The target is a c-type cytochrome from Hydrogenophaga sp., with the sequence: MKTTAPLSLALLTALLAGPAAASWNLALDKDCLACHGTPPRGDAPTIERLAKRSEGLRGNEEKIRQEAQKLRSRHDAVAHSQLSQADAERLVRWLADGAK

The binder is an antibody Fv, whose heavy (HC) and light (LC) chains begin as: VH: EVKLEESGGGLVQPGGSMKLSCVASGFNLSTQFMNWVRQSPEKGLEWVAEILIKALKYGTHYAESVKGRFTISRDDSKSSVYLQMNNLRPEDTGIYYCTRLGLTDKGYWGQGTLVTVSA VL: DIVLTQSPASLAVSLGQRATISCRASESVKVGEFYLVNWFQQKPGQPPKLLIYSNNKLRSGVPARFSGSGSGTDFSLNIHPMEEDDIAMYFCQQTYGTTITFGGGTKLEIK

Predicted structure:
């Protein structure tokens, strides 16, 4: 009656491999950094400033979804309206988590 | 298939003017920043000018060597970009490329049009 | 302006061996976790063709023997194994600043 839990470290690696889909690479691939890069173009805020504005959304999936819908409805850049809802949510979540 | 076709180059005397055109196909020009880059044996590749999109009020940027003499413009309804070059100098001689210099896999260059500024 | 210094100006490499071309930026070109440095190939009579973007990302359709690497302000293009089709001029480019700049170029030949 010996319980040998497999103390494999796979659980730790699974936690570290969480959803990193909304990363700097996604922002690059979706043309966000054409306007929001360093330096930003025109009046576009930096990614850092967007992340600060988004801190209040952290952990709130309903507001993240709503903000993603607003992002996709913007007509001031074609990159916004061309985002899928899933990618827009990934980007907003990434910003809310501090754009790390 | 993305395609950029430049035209309007040729021989011109110092102090003269010339307008280059670039017609884009295979993508929506209105969503892309567009650039002119020139190339000469003496100076290699030199960025010349950039024009932004409507959402950024068609803002423009120029290399210091051409400020005040060159004007980049676009007509998205004609899928075209232009470079008006005034007060040309021998050092402006080169092949002028219309380019979509993206941050990603979407960078494209035209075949170029030769500009020769010589007495 | 951000100055890109390429070296060497000319390089001869035996078929099947590794060619390495260096590009050094005078200032940072980093955004987030990547570097805004591109690599172009240019053959005589042709426009430059993009090989590598954002330091180490291979353009679709470019052979896997091309690779980019680097960090800080030092970047490299590697070609391994060297093939006859790779004889060309190579340029690095940065798109970080409002003024886009290019390296001076490297002529790559077969030894």
């Amino acid at each position: 009656m010996k319980t040998t839990a497999p103390l494999s470290l796979a659980l730790l690696t699974a936690l570290l491999a969480g959803p990193a889909a909304a990363s700097w690479n996604l922002a690059l691939d979706k043309d966000c950094l054409a306007c929001h890069g360093t330096p930003p173009r025109g009046d576009a805020p930096t990614i850092e400033r967007l992340a600060k504005r988004s801190e209040g959304l952290r952990g709130n999936e309903e507001k993240i979804r709503q903000e993603a819908q607003k992002l996709r409805s913007r007509h001031d850049a074609v990159a916004h309206s061309q985002l899928s809802q899933a990618d827009a949510e990934r980007l907003v979540r990434w910003l809310a988590d501090g754009a790390k | 298939e993305v395609k950029l076709e430049e035209s309007g180059g040729g021989l011109v005397q110092p102090g003269g003017s010339m307008k280059l055109s670039c017609v884009a196909s295979g993508f929506n020009l209105s969503t892309q920043f567009m650039n002119w880059v020139r190339q000469s044996p003496e100076k290699g590749l030199e960025w010349v000018a950039e024009i932004l999109i409507k959402a950024l009020k068609y803002g423009t940027h120029y290399a210091e060597s051409v400020k005040g003499r060159f004007t980049i413009s676009r007509d998205d309804s004609k899928s075209s970009v232009y470079l008006q070059m005034n007060n040309l100098r021998p050092e402006d001689t080169g092949i002028y490329y219309c380019t979509r210099l993206g941050l990603t896999d979407k960078g494209y260059w035209g075949q170029g049009t030769l500009v020769t500024v010589s007495a | 302006d951000i100055v890109l210094t390429q070296s060497p100006a000319s390089l001869a490499v035996s078929l099947g061996q590794r060619a390495t071309i260096s590009c050094r930026a005078s200032e940072s070109v980093k955004v987030g976790e990547f570097y805004l440095v591109n690599w172009f190939q240019q053959k005589p009579g042709q426009p430059p063709k993009l090989l590598i973007y954002s330091n180490n990302k291979l353009r679709s359709g470019v052979p896997a023997r091309f690779s980019g690497s680097g960090s800080g302000t030092d970047f490299s293009l590697n070609i391994h194994p060297m093939e006859e089709d790779d004889i060309a001029m190579y340029f690095c480019q940065q798109t970080y600043g409002t003024t886009i700049t290019f390296g001076g170029g490297t002529k790559l030949e077969i030894k």

Numbering is sequential along each chain rather than by an antibody scheme. The site on the target combines a largely hydrophobic helical surface (Trp24, Leu28, Leu33 and Ala34), a loop bearing Thr38 and Arg41, and a patch around Val78. All complexes described here are modeled, and all binding outcomes are predictions drawn from them rather than measurements. Each mutant is built on, and compared with, the best design so far, called the reference.

## HC L103P + LC T98I

With HC L103P + LC T98I, predicted binding goes down. In the reference, HC Leu103 of CDR-H3 rests against target Leu33, while LC Thr98 of CDR-L3 only grazes target Pro39. The mutant cannot be placed reliably on the target, so there are no new contacts to show which substitution is responsible.

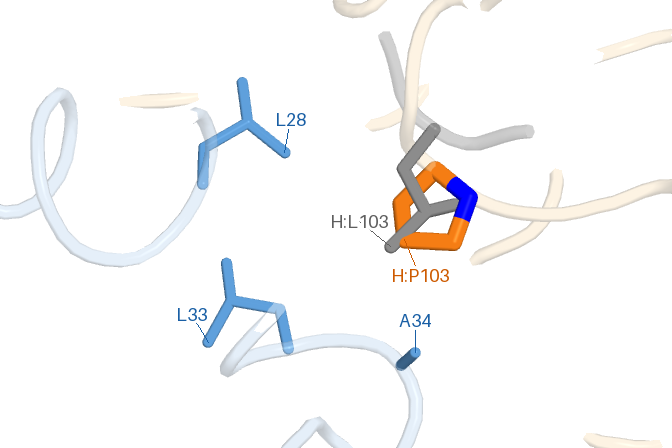
HC L103P is shown near target Leu28, Leu33 and Ala34, with the old side chain in gray, the new one in orange and the target residues in blue. Dashes in these pictures mark polar contacts in a single prediction; the description keeps to bonds found in a majority of the models.

## HC K54R

The HC K54R form is predicted to grip the target about as tightly as the reference. Neither lysine nor arginine makes a lasting contact from this CDR-H2 position, which may explain the indifference. Elsewhere, HC Lys106 gains a salt bridge to target Asp31 and LC Thr98 settles against target Pro39, without evident benefit. The substitution is not kept.

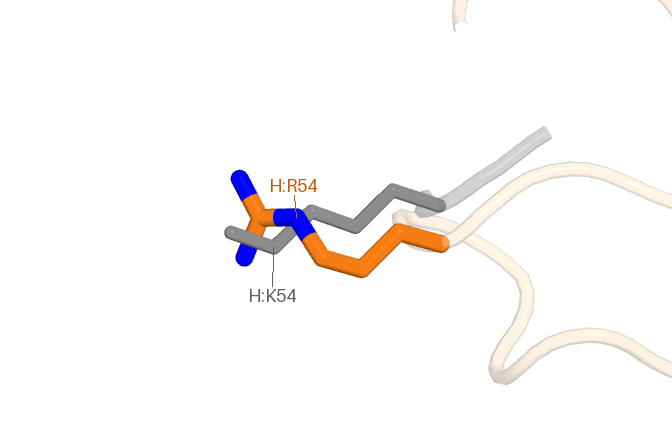
HC K54R is shown with no target residue close enough to be drawn.

## HC L52Y + HC L103V + LC V31A

If HC L52Y + HC L103V + LC V31A were made, binding would probably be compromised. The original aliphatic side chains all meet the target: HC Leu52 at Arg41, HC Leu103 at Leu33 and LC Val31 at Trp24. Enlarging the first while shortening the others may spoil the fit, but the modeled complex is too uncertain to confirm this.

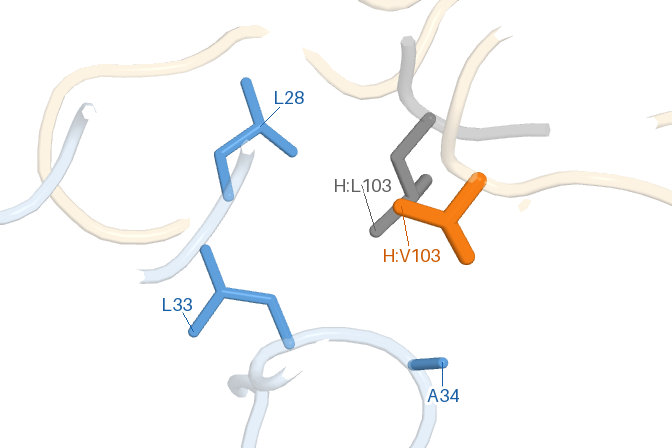
HC L103V is shown with target Leu28, Leu33 and Ala34.

## HC E50W + HC L103M + LC V31T

Computed binding after HC E50W + HC L103M + LC V31T is worse than that of the reference. HC Glu50 forms a salt bridge with target Arg41, which a neutral tryptophan cannot reproduce. That loss is a plausible cause, although the side chains facing target Leu33 and Trp24 also change, and no dependable binding arrangement emerges.

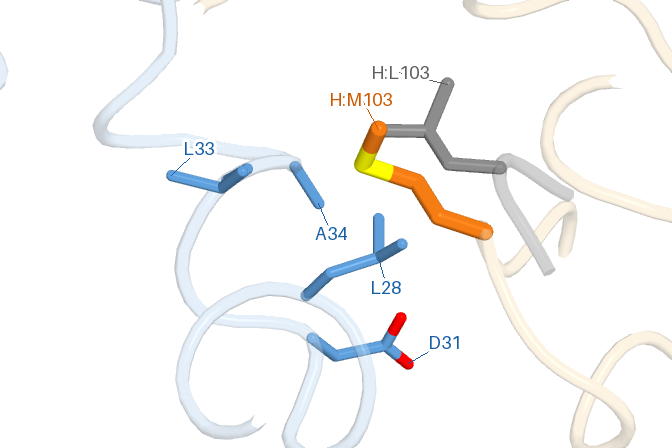
HC L103M is shown with target Leu28, Asp31, Leu33 and Ala34.

## LC E33P

Under LC E33P, predicted affinity goes up. Glutamate and proline both lie against target Trp24 from this CDR-L1 position, so no new partner accounts for the gain. Proline offers the indole a nonpolar ring and restricts the backbone, which may hold the loop in a suitable shape. This mutant becomes the reference.

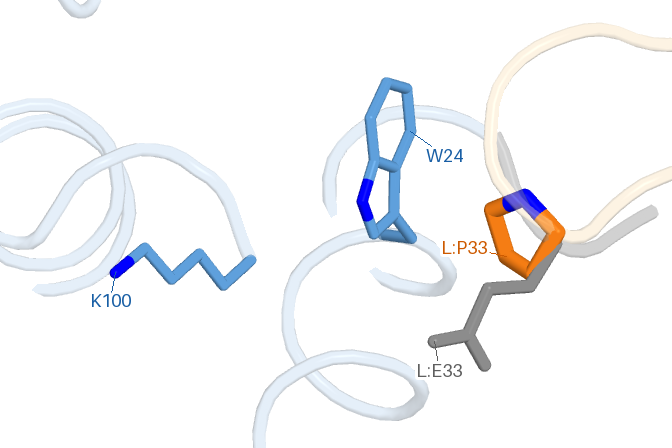
LC E33P is shown with target Trp24 and Lys100.

## HC T31A + LC L36F + LC N55A

With HC T31A + LC L36F + LC N55A, modeled binding rises. LC Leu36 has no stable contact, whereas phenylalanine there reaches target Leu28 and Leu33. HC Ala31 keeps the threonine's contact with target Val78, and LC position 55 remains unengaged. Fuller coverage of the target leucines is the likeliest explanation, though it is not isolated. All three substitutions are carried forward.

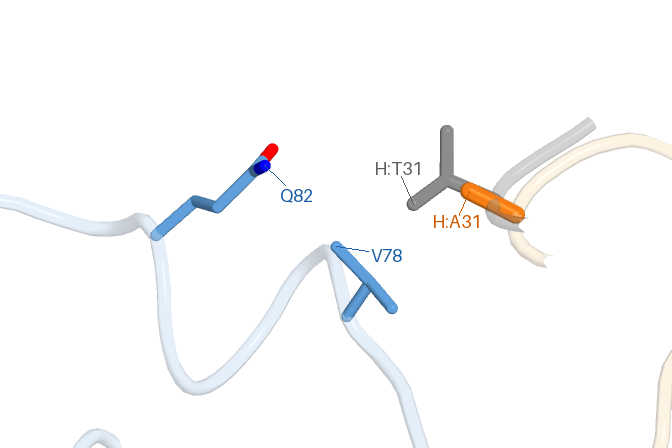
HC T31A is shown with target Val78 and Gln82.

## HC A55L + HC L103I + LC V31A

The HC A55L + HC L103I + LC V31A form is expected to hold the target less tightly. HC Leu55 meets target Asp76 and Ala77 as alanine does, HC Ile103 reaches target Leu28 as well as Leu33, and LC Ala31 only brushes target Thr38. However, LC Phe36 loses target Leu28, and LC Tyr96 loses its hydrogen bond to the target Thr38 backbone. The isoleucine may therefore displace existing packing rather than add to it.

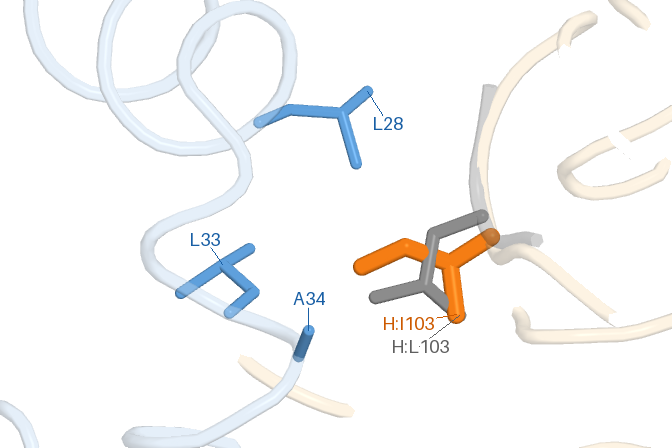
HC L103I is shown with target Leu28, Leu33 and Ala34.

## HC A55K + LC P33I

Introducing HC A55K + LC P33I is predicted to compromise binding. HC Lys55 stays against target Asp76 but gives up Ala77, and no salt bridge appears despite the opposite charges. LC Ile33 still touches target Trp24, though without proline's backbone restraint. Either change could underlie the decline.

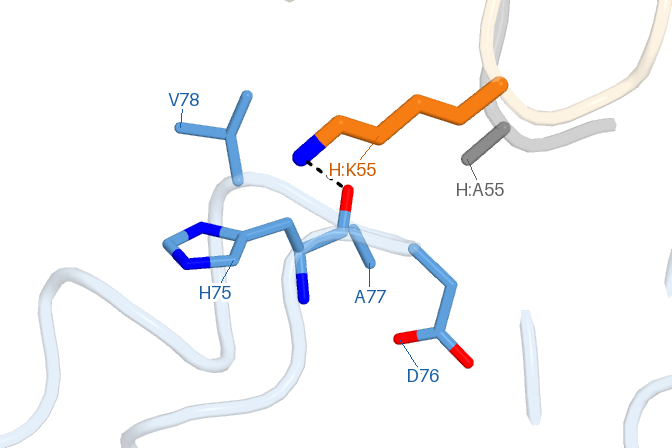
HC A55K is shown with target His75, Asp76, Ala77 and Val78.

## HC F33E + LC V31Y

Predicted binding after HC F33E + LC V31Y is on par with that of the reference. Where valine only skims the surface, LC Tyr31 lies against target Trp24, Leu33, Gly37, Thr38, Ile47 and Glu48, hydrogen bonding to Glu48 and to the backbone of His36 and Ile47. HC Glu33, by contrast, largely forfeits the phenylalanine's packing against target Ala34 and Arg41, although HC Leu52 picks up the latter. LC Phe36 and LC Tyr96 also lose contacts. Gains and losses seem to cancel, and the reference stands.

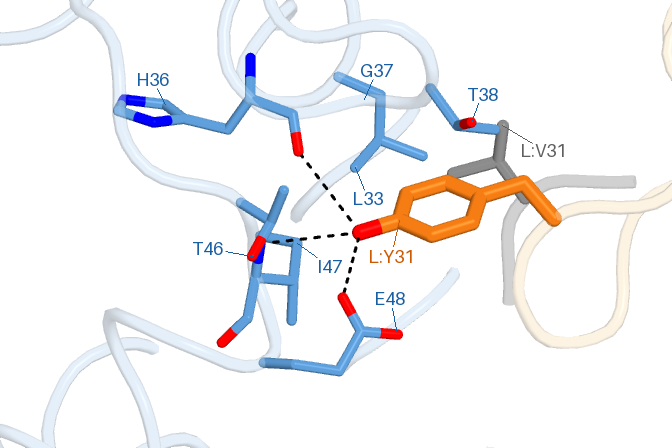
LC V31Y is shown with target Leu33, His36, Gly37, Thr38, Thr46, Ile47 and Glu48.

## LC V31L + LC P33Y

Under LC V31L + LC P33Y, computed affinity goes down. Both larger side chains find more surface, LC Leu31 on target Leu33 and Gly37, and LC Tyr33 on target Ala21 as well as Trp24. Yet LC Phe36 leaves target Leu33, and LC Tyr96 loses its hydrogen bond to target Thr38 and its contact with Pro39. Added bulk or the removal of proline may shift the light chain's seating.

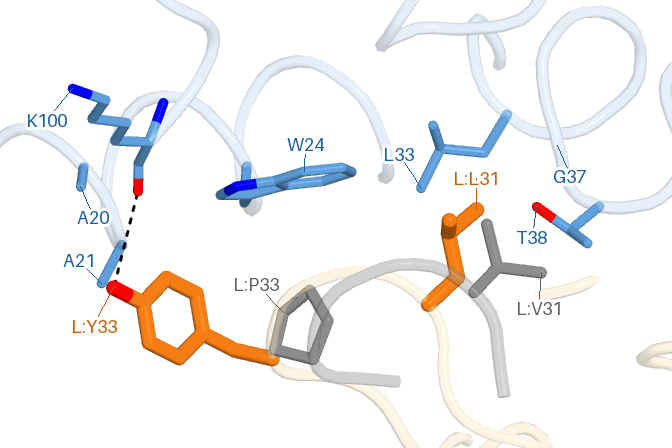
LC V31L + LC P33Y is shown with target Ala20, Ala21, Trp24, Leu33, Gly37, Thr38 and Lys100.

## LC G32I + LC F34Y + LC G97V

With LC G32I + LC F34Y + LC G97V, predicted binding falls sharply. In the reference, LC Phe34 nestles among target Trp24, Asn25, Leu28 and Leu33, where a hydroxyl could be costly to bury. LC Gly32 and LC Gly97 lightly touch target Trp24 and Arg41, respectively, and branched replacements could crowd the interface or strain their loops. Without a credible model of the bound mutant, these remain conjectures.

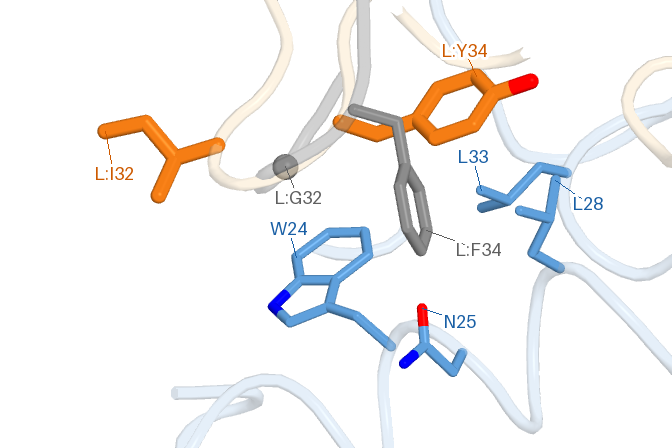
LC F34Y + LC G32I is shown with target Trp24, Asn25, Leu28 and Leu33.

## HC F33L + HC T104S

The HC F33L + HC T104S form is predicted to grip the target more tightly. HC Leu33 preserves the packing against target Ala34 and Arg41, while HC Ser104 trades contact with target Leu28 for a hydrogen bond to Asp31. HC Glu50 and HC Leu52 now press against target Arg41, and HC Ala31 reaches target Ala79, although HC Leu103 loses target Leu33. The smaller side chains may let the heavy chain sit closer. Both substitutions join the reference.

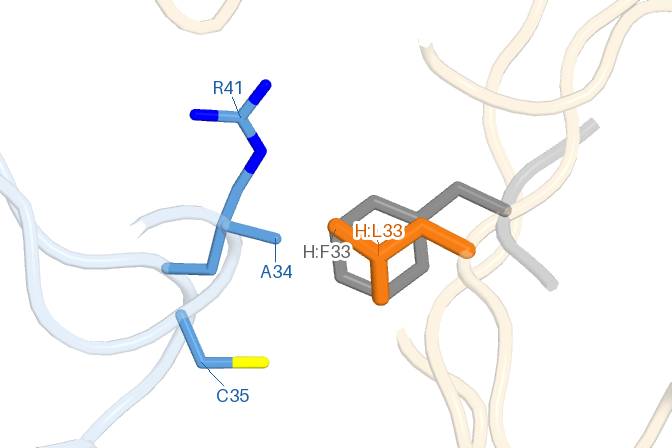
HC F33L is shown with target Ala34, Cys35 and Arg41.

## HC K54Y + LC F34W + LC K57L

If HC K54Y + LC F34W + LC K57L were made, binding would be expected to suffer. HC Tyr54 gains packing against target Asp76. LC Trp34 hydrogen bonds to the target Trp24 backbone but no longer covers Leu33, and LC Leu57 lacks the lysine's hydrogen bond to target Asn25. Target Asp31 loses its salt bridge with HC Arg100 and its bond with HC Ser104. New contacts from HC Leu33 and HC Leu103 apparently do not compensate.

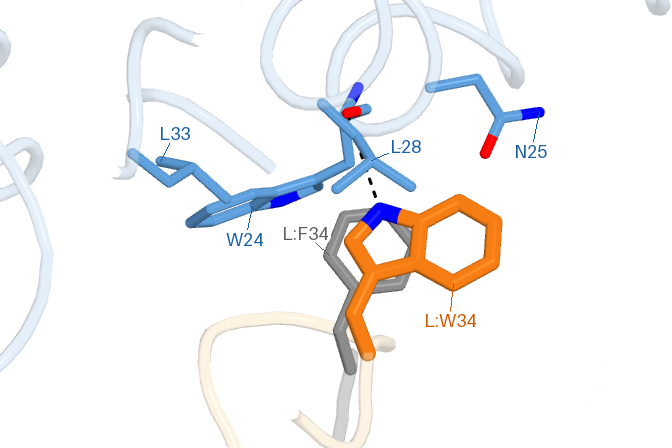
LC F34W is shown with target Trp24, Asn25, Leu28 and Leu33.

## HC L52E + HC L103W

Modeled binding after HC L52E + HC L103W is comparable to that of the reference. HC Glu52 lies along target Arg41 as leucine does, without forming a salt bridge, and HC Trp103 simply keeps target Ala34 despite its size. Peripheral packing shifts in both directions, being gained at target Cys35 and Asp29 and reduced at Gly37, Arg41 and Ala44. Neither substitution is retained.

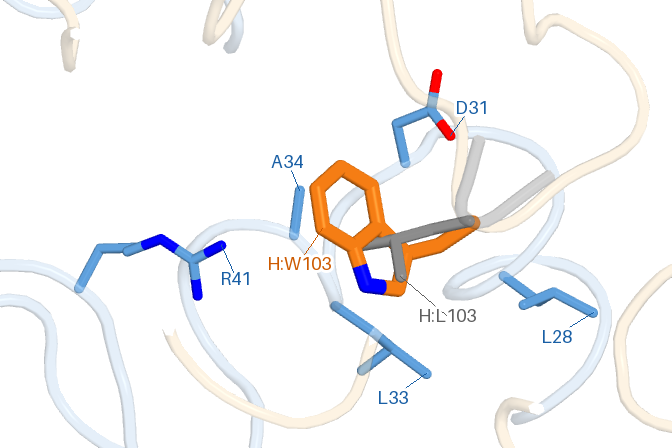
HC L103W is shown with target Leu28, Asp31, Leu33, Ala34 and Arg41.

## HC L103P + LC Y96K

Under HC L103P + LC Y96K, predicted affinity goes up. HC Pro103 contacts target Leu28, Leu33 and Ala34, where leucine reaches only Ala34, and HC Leu33 adds target Cys35. LC Lys96 remains against target Thr38 and Pro39 but lacks the tyrosine's hydrogen bond. Broader hydrophobic packing may explain the gain. Because HC L103P also occurs in the unfavorable first mutant, either the partner substitution or the surrounding interface presumably matters. Both substitutions are kept.

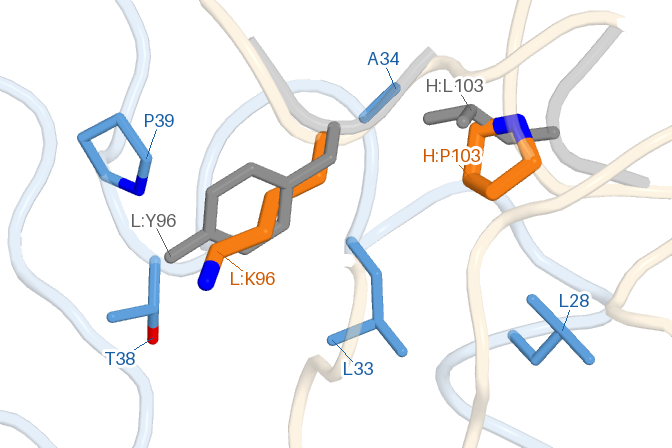
LC Y96K + HC L103P is shown with target Leu28, Leu33, Ala34, Thr38 and Pro39.

## The resulting interface

This last mutant is the best design overall, with a confidently modeled interface and predicted binding far better than at the start. It carries HC T31A + F33L + L103P + T104S and LC E33P + L36F + N55A + Y96K, giving the sequence: VH: EVKLEESGGGLVQPGGSMKLSCVASGFNLSAQLMNWVRQSPEKGLEWVAEILIKALKYGTHYAESVKGRFTISRDDSKSSVYLQMNNLRPEDTGIYYCTRLGPSDKGYWGQGTLVTVSA VL: DIVLTQSPASLAVSLGQRATISCRASESVKVGPFYFVNWFQQKPGQPPKLLIYSANKLRSGVPARFSGSGSGTDFSLNIHPMEEDDIAMYFCQQTKGTTITFGGGTKLEIK

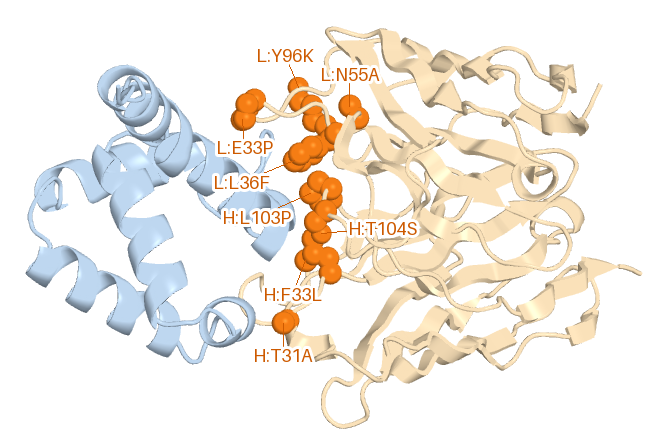
The whole final complex is shown with the target in pale blue, the binder in pale orange and the side chains that differ from the start as orange spheres.

The predictions favor close nonpolar coverage of target Trp24, Leu28 and Leu33, supplied by phenylalanines at LC 34 and 36 and prolines at LC 33 and HC 103. Only LC Pro33 has its benefit shown in isolation. Around target Arg41, they favor an acidic HC Glu50 flanked by leucines at HC 33, 52 and 56, while target Asp31 is served by basic HC Arg100 and small, polar HC Ser104. Alanines at HC 31 and 55 suit the target stretch from Asp76 to Ala79, and the long side chain of LC Lys96 covers target Thr38 and Pro39.

The cautions come from combined substitutions and are therefore less certain. The predictions disfavor mutants that remove the HC Glu50 charge, replace LC Pro33, enlarge LC Phe34 or put branched residues in place of LC Gly32 and LC Gly97. Overall, they favor side chains that complete the existing packing over those that gain contacts at their neighbors' expense.